User: The target is a DUF222 domain-containing protein from Actinophytocola: MSHELSSAELRAITLSDDPTRRYRVDATLEIVVHDLDALRAAARRAFDHGRFRSEQERRAAWAAIENHPDRLLSQAMDFARLTEDIPGIIGQAAQWTVRRSDAA

The starting minibinder has 65 residues: DPADREYLNVSLVRQADGTYILTMFYREPDQPEDEWTSRAIRVPSPDAARLVMRANGAENFGFDL

Folding the sequences together gives this model.
Amino acid sequence: MSHELSSAELRAITLSDDPTRRYRVDATLEIVVHDLDALRAAARRAFDHGRFRSEQERRAAWAAIENHPDRLLSQAMDFARLTEDIPGIIGQAAQWTVRRSDAA
Amino acid sequence: DPADREYLNVSLVRQADGTYILTMFYREPDQPEDEWTSRAIRVPSPDAARLVMRANGAENFGFDL
Repeated sequence: MSHELSSAELRAITLSDDPTRRYRVDATLEIVVHDLDALRAAARRAFDHGRFRSEQERRAAWAAIENHPDRLLSQAMDFARLTEDIPGIIGQAAQWTVRRSDAA
Repeated sequence: DPADREYLNVSLVRQADGTYILTMFYREPDQPEDEWTSRAIRVPSPDAARLVMRANGAENFGFDL
């Protein structure tokens, strides 16, 4: 039902400089990759939204990702879905780096 | 320095609410070579995305903004 509702309202909320309304979440996720082929397919779908200066650059970029599970995971993670079902908030930004777990 | 980043992917995806999410997947020159960073930023328009991309050294990634 709801569509492009009030871009001006969203812009105002996004540009708010009220520090009492801004929060940062620091979190650590532990993730098990149980199906690498499924992960690669998901990462490819996300990768296909990318724009490249040439087809050669596209191929080189995918080659740098396709056999590295940490890069596949980073590519497949979708910031928009982290906050989309939480009423009252707008996800403004996120940053992530995927590393091998330090399990001893 | 953002201008020295090595980018693997830059995407701009329109959301159902009419905002956009710009995602940049890159490595800083001083990051370990096996450590890559993703940043996602919600922006109100493609014009705003272009400004963020310029500030991040990603302006030439082929968007018709």

Where do they meet?

Expert: Binder strand 3 pairs with the target's backbone along Q92 to W96. Strand 2 rests against target S74, Q75 and A80, and strand 1 against target F47 to F52. All structures and outcomes here are predictions, with no measurements behind them.

User: What's the binding verdict on the binder loop replacements A16V and W36R? A16 grazes target E4, and W36 rests on target R71.

Expert: Indifferent: no real change is predicted. V16 has no lasting contact, while R36 still lies against target R71 despite their like charges. The starting design remains the current lead.

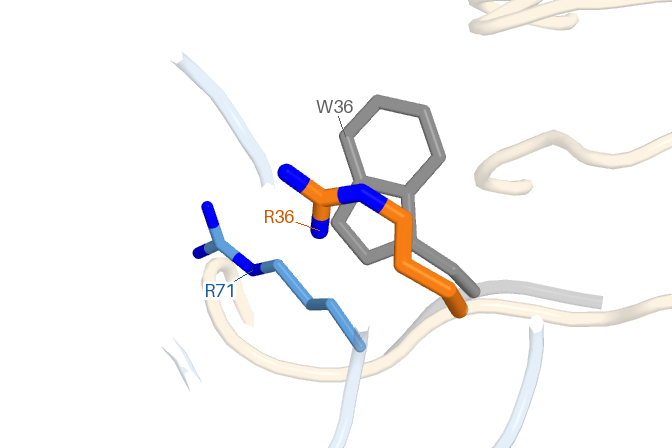
W36R beside target R71, with the old side chain gray, the new one orange and target residues blue. Here and below, any dashes link polar atoms that lie close in one sampled model; the discussion ignores those that don't recur across predictions.

User: How do F25M and R42Q affect recognition? F25 in strand 2 touches target I65, R71, S74 and Q75; R42 in strand 3 touches target I90 and Q92 and hydrogen-bonds to the G91 backbone.

Expert: Predicted recognition suffers. M25 loses target I65, and Q42 keeps only target Q92. Either smaller side chain may leave too much surface uncovered.

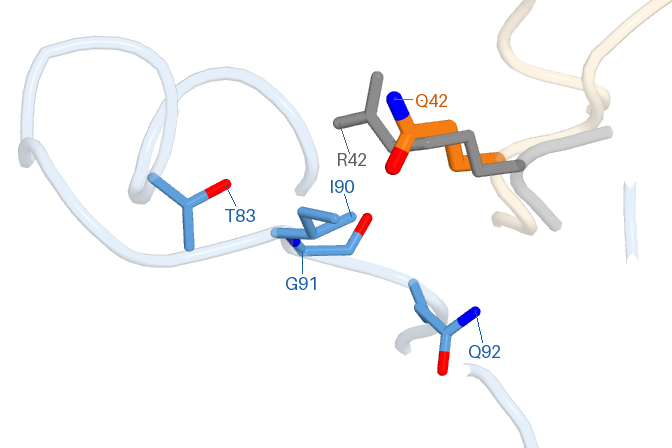
R42Q with target T83, I90, G91 and Q92.

User: Would N9F with F25R outcompete the current lead? N9 in strand 1 touches target F47 and F52 and hydrogen-bonds to target Q75, which binder F25 also contacts.

Expert: Yes, it is predicted to, and both replacements carry forward. F9 lies against target F47, G50 and Q75, while R25 hydrogen-bonds to target Q75 and the S74 backbone. The pair may divide the work, with the ring covering nonpolar surface and arginine taking over the polar contact.

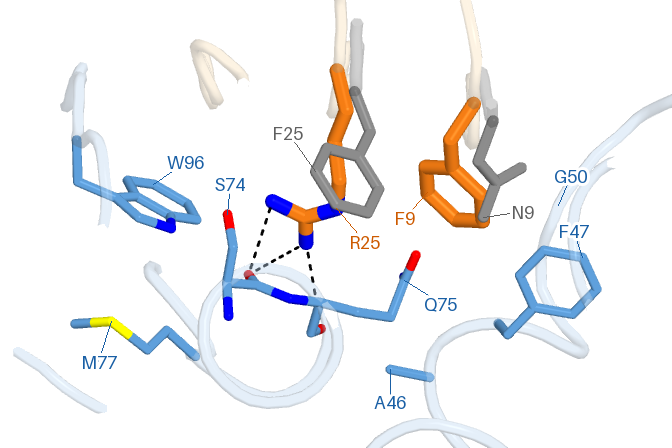
N9F and F25R with target F47, G50, S74 and Q75.

User: Would E35D with S38I be predicted to bind less well than the current lead? Loop residue E35 touches target T97 and salt-bridges to R99; S38 in strand 3 hydrogen-bonds to target S74 and pairs with the W96 backbone.

Expert: Yes, predicted binding is far weaker. D35 keeps the bridge but loses target T97. I38 keeps the pairing but has no hydroxyl for target S74, and may crowd it.

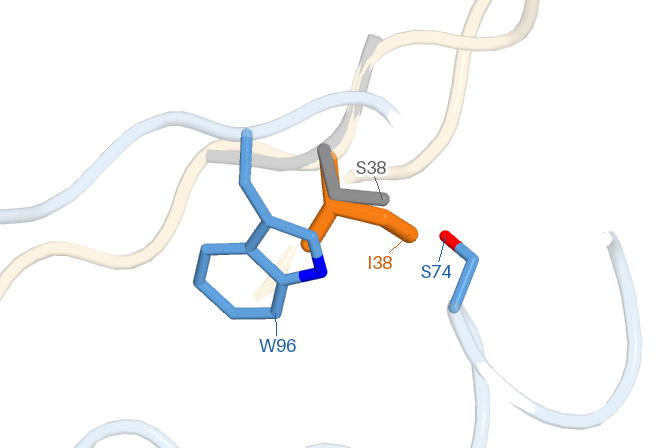
S38I with target S74 and W96.

User: What's the verdict on L51R with E59R? L51 in the binder's helix touches target E9; loop residue E59 has no stable partner.

Expert: Indifferent: computed binding hardly moves, so the current lead stays. Neither arginine settles against the target, suggesting these positions contribute little.

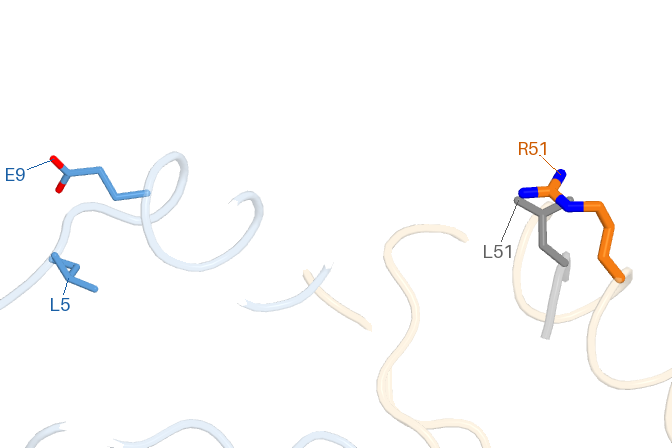
L51R with target L5 and E9.

User: Could you help me understand how S11Y with R42Y affects recognition? S11 in strand 1 touches target H49, and R42 contacts target L15 and I90 to Q92.

Expert: Modelled recognition improves, making this design the current lead. The binder shifts: Y11 meets target G50 and F52 and hydrogen-bonds to Q75, while binder F9 gains target F52 and A61. Y42 keeps its backbone pairing, reaches target R11, and hydrogen-bonds to target E84 and the A80 backbone. Tyrosine's ring and hydroxyl plausibly suit these partly polar patches.

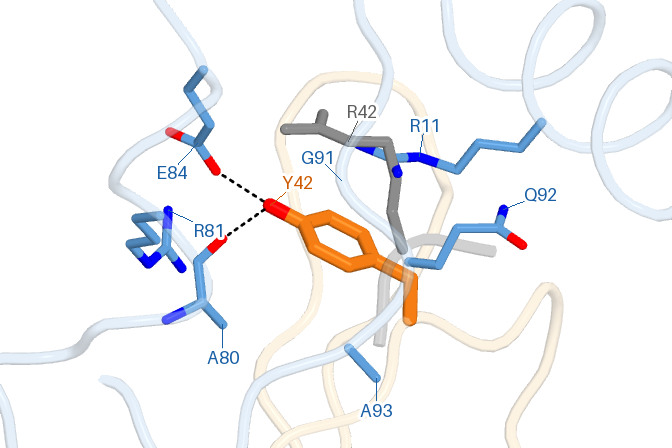
R42Y with target R11, A80, E84, G91 and Q92.

User: Would S38I with L65Y be expected to bind less well than the current lead? S38 sits against target W96, and terminal L65 brushes target R51.

Expert: Yes, weaker binding is expected, although I38 adds contact with target S74 and Y65 settles on target R51. Binder R25 rearranges its contacts, hinting that bulk at 38 disturbs its neighbours.

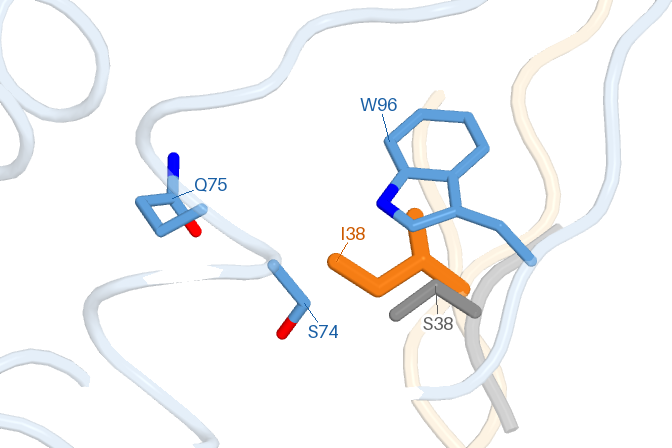
S38I with target S74, Q75 and W96.

User: What's the verdict on Q15Y with R39Y? Q15 in strand 1 hydrogen-bonds to target R81; R39 in strand 3 skims target A94 and Q95.

Expert: Favorable: stronger predicted binding, and both join the current lead. Y15 lies against target R81, Y39 covers target A93 and Q95, and binder I41 gains target A93. The added packing may outweigh Y42's lost hydrogen bond to target E84.

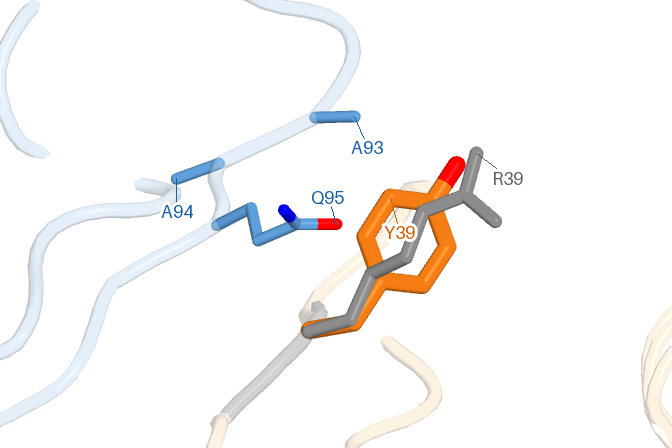
R39Y with target A93, A94 and Q95.

User: What happens to recognition with I21T and T37G? I21 in strand 2 touches target A80 and R81; T37 in strand 3 touches target Q95 and hydrogen-bonds to T97.

Expert: It is predicted to suffer badly. Both new residues scarcely reach the target, and the binder shifts. Lost packing probably matters, and glycine may also loosen the strand.

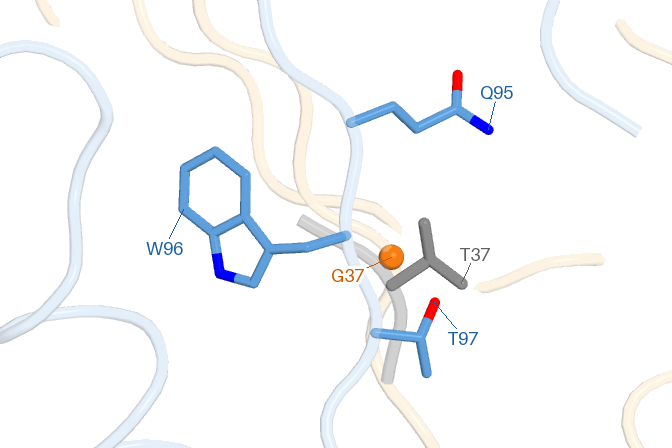
T37G with target Q95, W96 and T97.

User: Would S38L with Y39V outcompete the current lead? S38 contacts target W96, and Y39 target A93 and Q95.

Expert: No, it is expected to lose by a wide margin. L38 keeps the backbone pairing, but V39 loses target A93 and binder R25 again rearranges. Crowding at 38 and reduced coverage at 39 could both contribute.

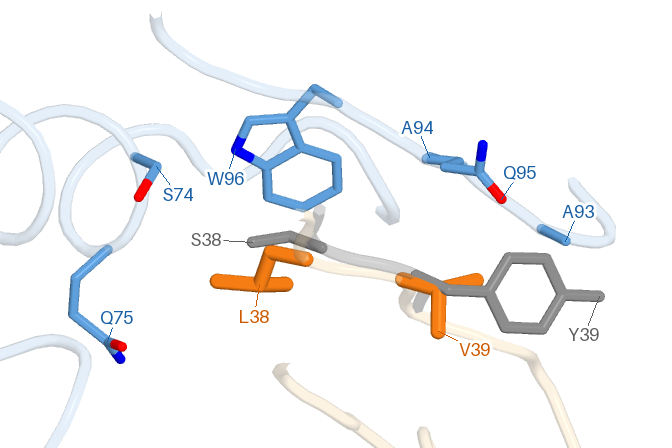
S38L and Y39V with target S74, Q75 and A93 to W96.

User: Is T19L with W36E predicted to bind less well than the current lead? T19 in strand 2 touches target S7 and A8, and W36 leans on target R71.

Expert: Yes, modelled binding weakens. L19 moves to target L10, R11, T14 and L15, and E36 salt-bridges to target R71. However, binder I21 and R25 lose packing, which may cost more than the new contacts return.

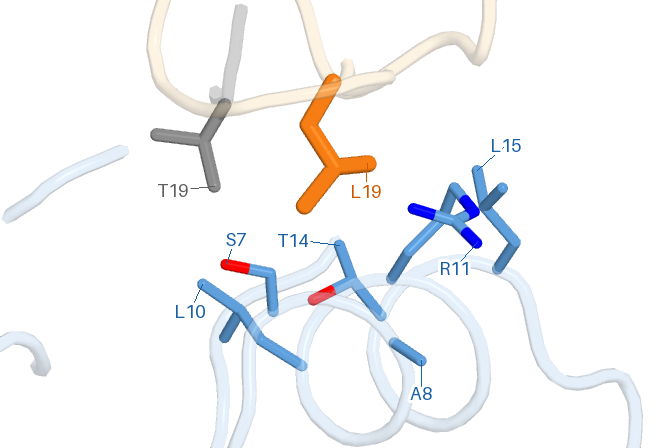
T19L with target S7, A8, L10, R11, T14 and L15.

User: What's the verdict on L12M with F61W? L12 in strand 1 pairs with the backbone of target R51; loop residue F61 grazes target R53.

Expert: Indifferent: predicted binding is similar, and neither is kept. M12 preserves the backbone bond and W61 only skims target R53 and E57, so neither side chain appears to add much.

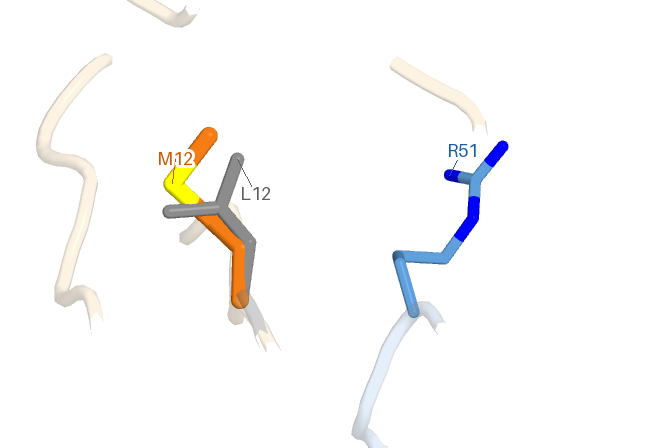
L12M beside target R51.

User: How does recognition respond to Y11I with I21D? Y11 contacts target G50, F52 and Q75, and I21 target A80 and R81.

Expert: Predicted recognition suffers severely. The binder cannot be placed reliably, so its new contacts are unknown. Removing the tyrosine's hydrogen bond and putting a charge at a packing position are plausible causes.

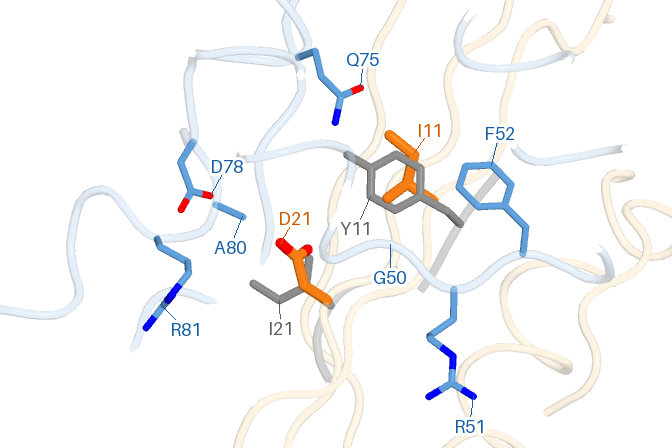
Y11I and I21D laid onto the earlier design's pose, with target G50, F52, Q75, A80 and R81.

User: Would L12F with D34L outcompete the current lead? L12 bonds through its backbone to target R51, and loop residue D34 salt-bridges to target R71.

Expert: No, the prediction puts it far behind. F12 keeps the backbone bond, but L34 finds no lasting partner, and binder D64 loses its bridge to target R51. The missing charge pairs may explain the drop.

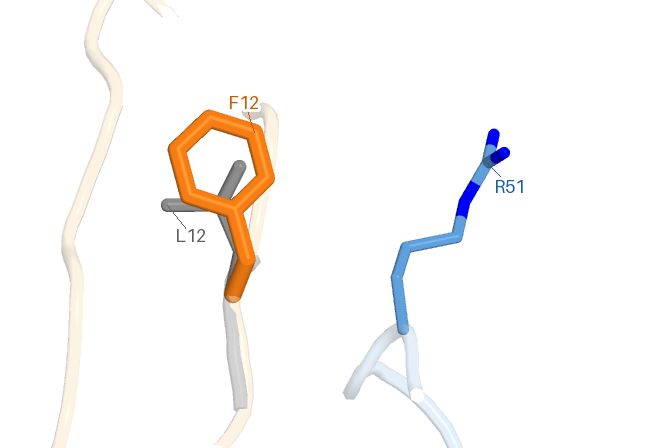
L12F beside target R51.

User: Is V13L with A40V expected to bind less well than the current lead? V13 in strand 1 touches target H49; A40 in strand 3 pairs with target A94 and touches W96.

Expert: Yes, computed binding is much weaker. Those contacts persist and V40 adds packing against target A94, so the contacts don't explain it. Tight space beneath the strand is one possibility.

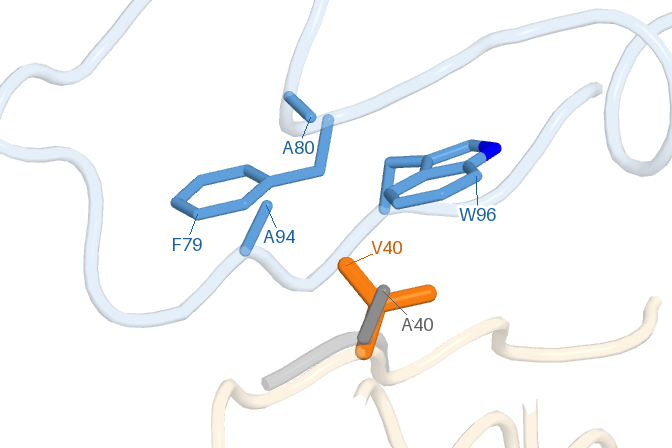
A40V with target F79, A80, A94 and W96.

User: What's the verdict on F9Q with S38D? F9 nestles among target F47, F52, A61 and I65, and S38 lies against target W96.

Expert: Unfavorable: much weaker predicted binding. Q9 retains only target A61, leaving a hydrophobic patch without its ring. D38 hydrogen-bonds to target S74, but its charge may be costly in that space.

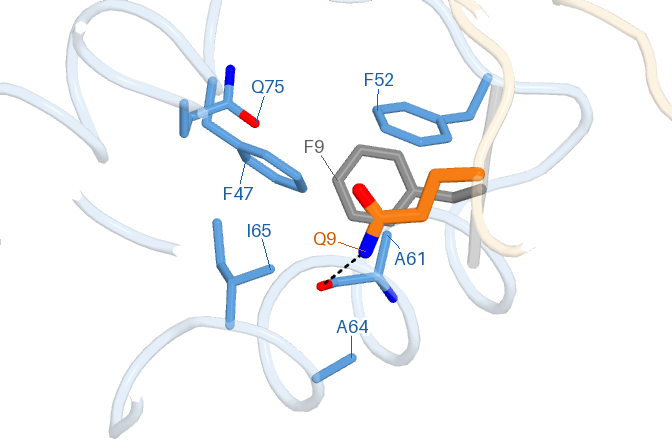
F9Q with target F47, F52, A61 and I65.

User: Can you explain the effect of R25L with Y39R on recognition? R25 touches target S74 and hydrogen-bonds to Q75; Y39 covers target A93 and Q95.

Expert: Recognition is expected to suffer. Both new residues make only glancing contact, and binder I41 loses target A93. Leucine's side chain cannot hydrogen-bond, and arginine seems to cover this strand less well than tyrosine.

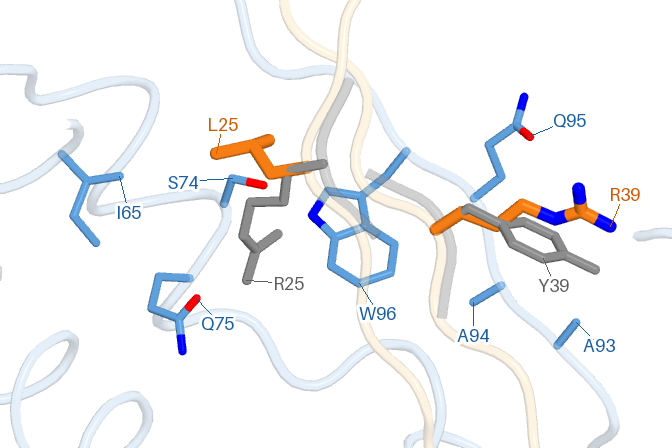
R25L and Y39R with target I65, S74, Q75 and A93 to W96.

User: Would I21K with I41A outcompete the current lead? I21 rests on target A80 and R81, and I41 in strand 3 on target A93.

Expert: No, it is predicted to lose. K21 salt-bridges to target D78 but sits near positively charged target R81. A41 still touches target A93, while Y39 loses target Q95. Repulsion and reduced packing may outweigh the bridge.

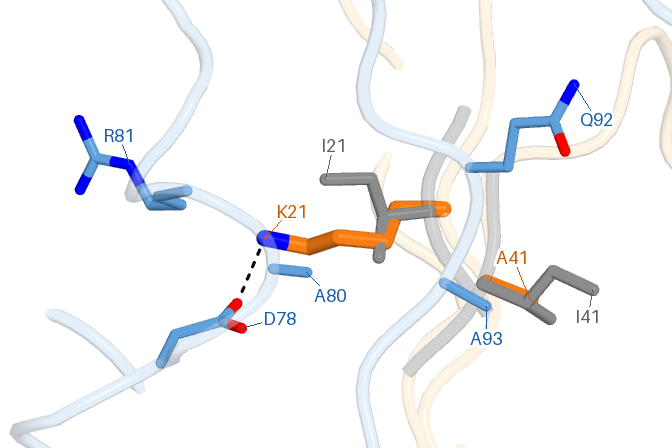
I21K and I41A with target D78, A80, R81 and A93.

User: Which design is best overall?

Expert: The one carrying N9F, S11Y, Q15Y, F25R, R39Y and R42Y, with a confidently modelled interface and far better predicted binding than the start: DPADREYLFVYLVRYADGTYILTMRYREPDQPEDEWTSYAIYVPSPDAARLVMRANGAENFGFDL

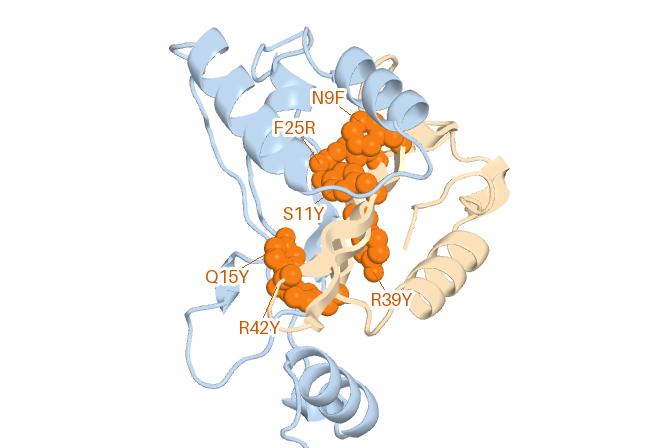
The final complex, with the target pale blue, the binder pale orange and side chains that differ from the start as orange spheres.

User: What does this target want from a binder?

Expert: The predictions favor a strand paired along target Q92 to W96, supported by aromatic packing and polar contacts. Replacements come in pairs, so each position's preference is an inference.

On the binder, they favor phenylalanine at 9 for the hydrophobic patch around target F47 and F52, and tyrosines at 11 and 42 that both pack and hydrogen-bond. Further rings at 15 and 39 cover target R81 and the target strand. Arginine at 25 suits target Q75, nonpolar isoleucine at 21 suits target A80, and threonine at 37 suits target T97. Acidic residues at 34, 35 and 64 meet target R71, R99 and R51.

The predictions also favor keeping binder S38 and A40 small, since every design enlarging either fares worse. They argue against polar or charged side chains at 9 and 21, glycine at 37, and new salt bridges bought at the expense of existing packing.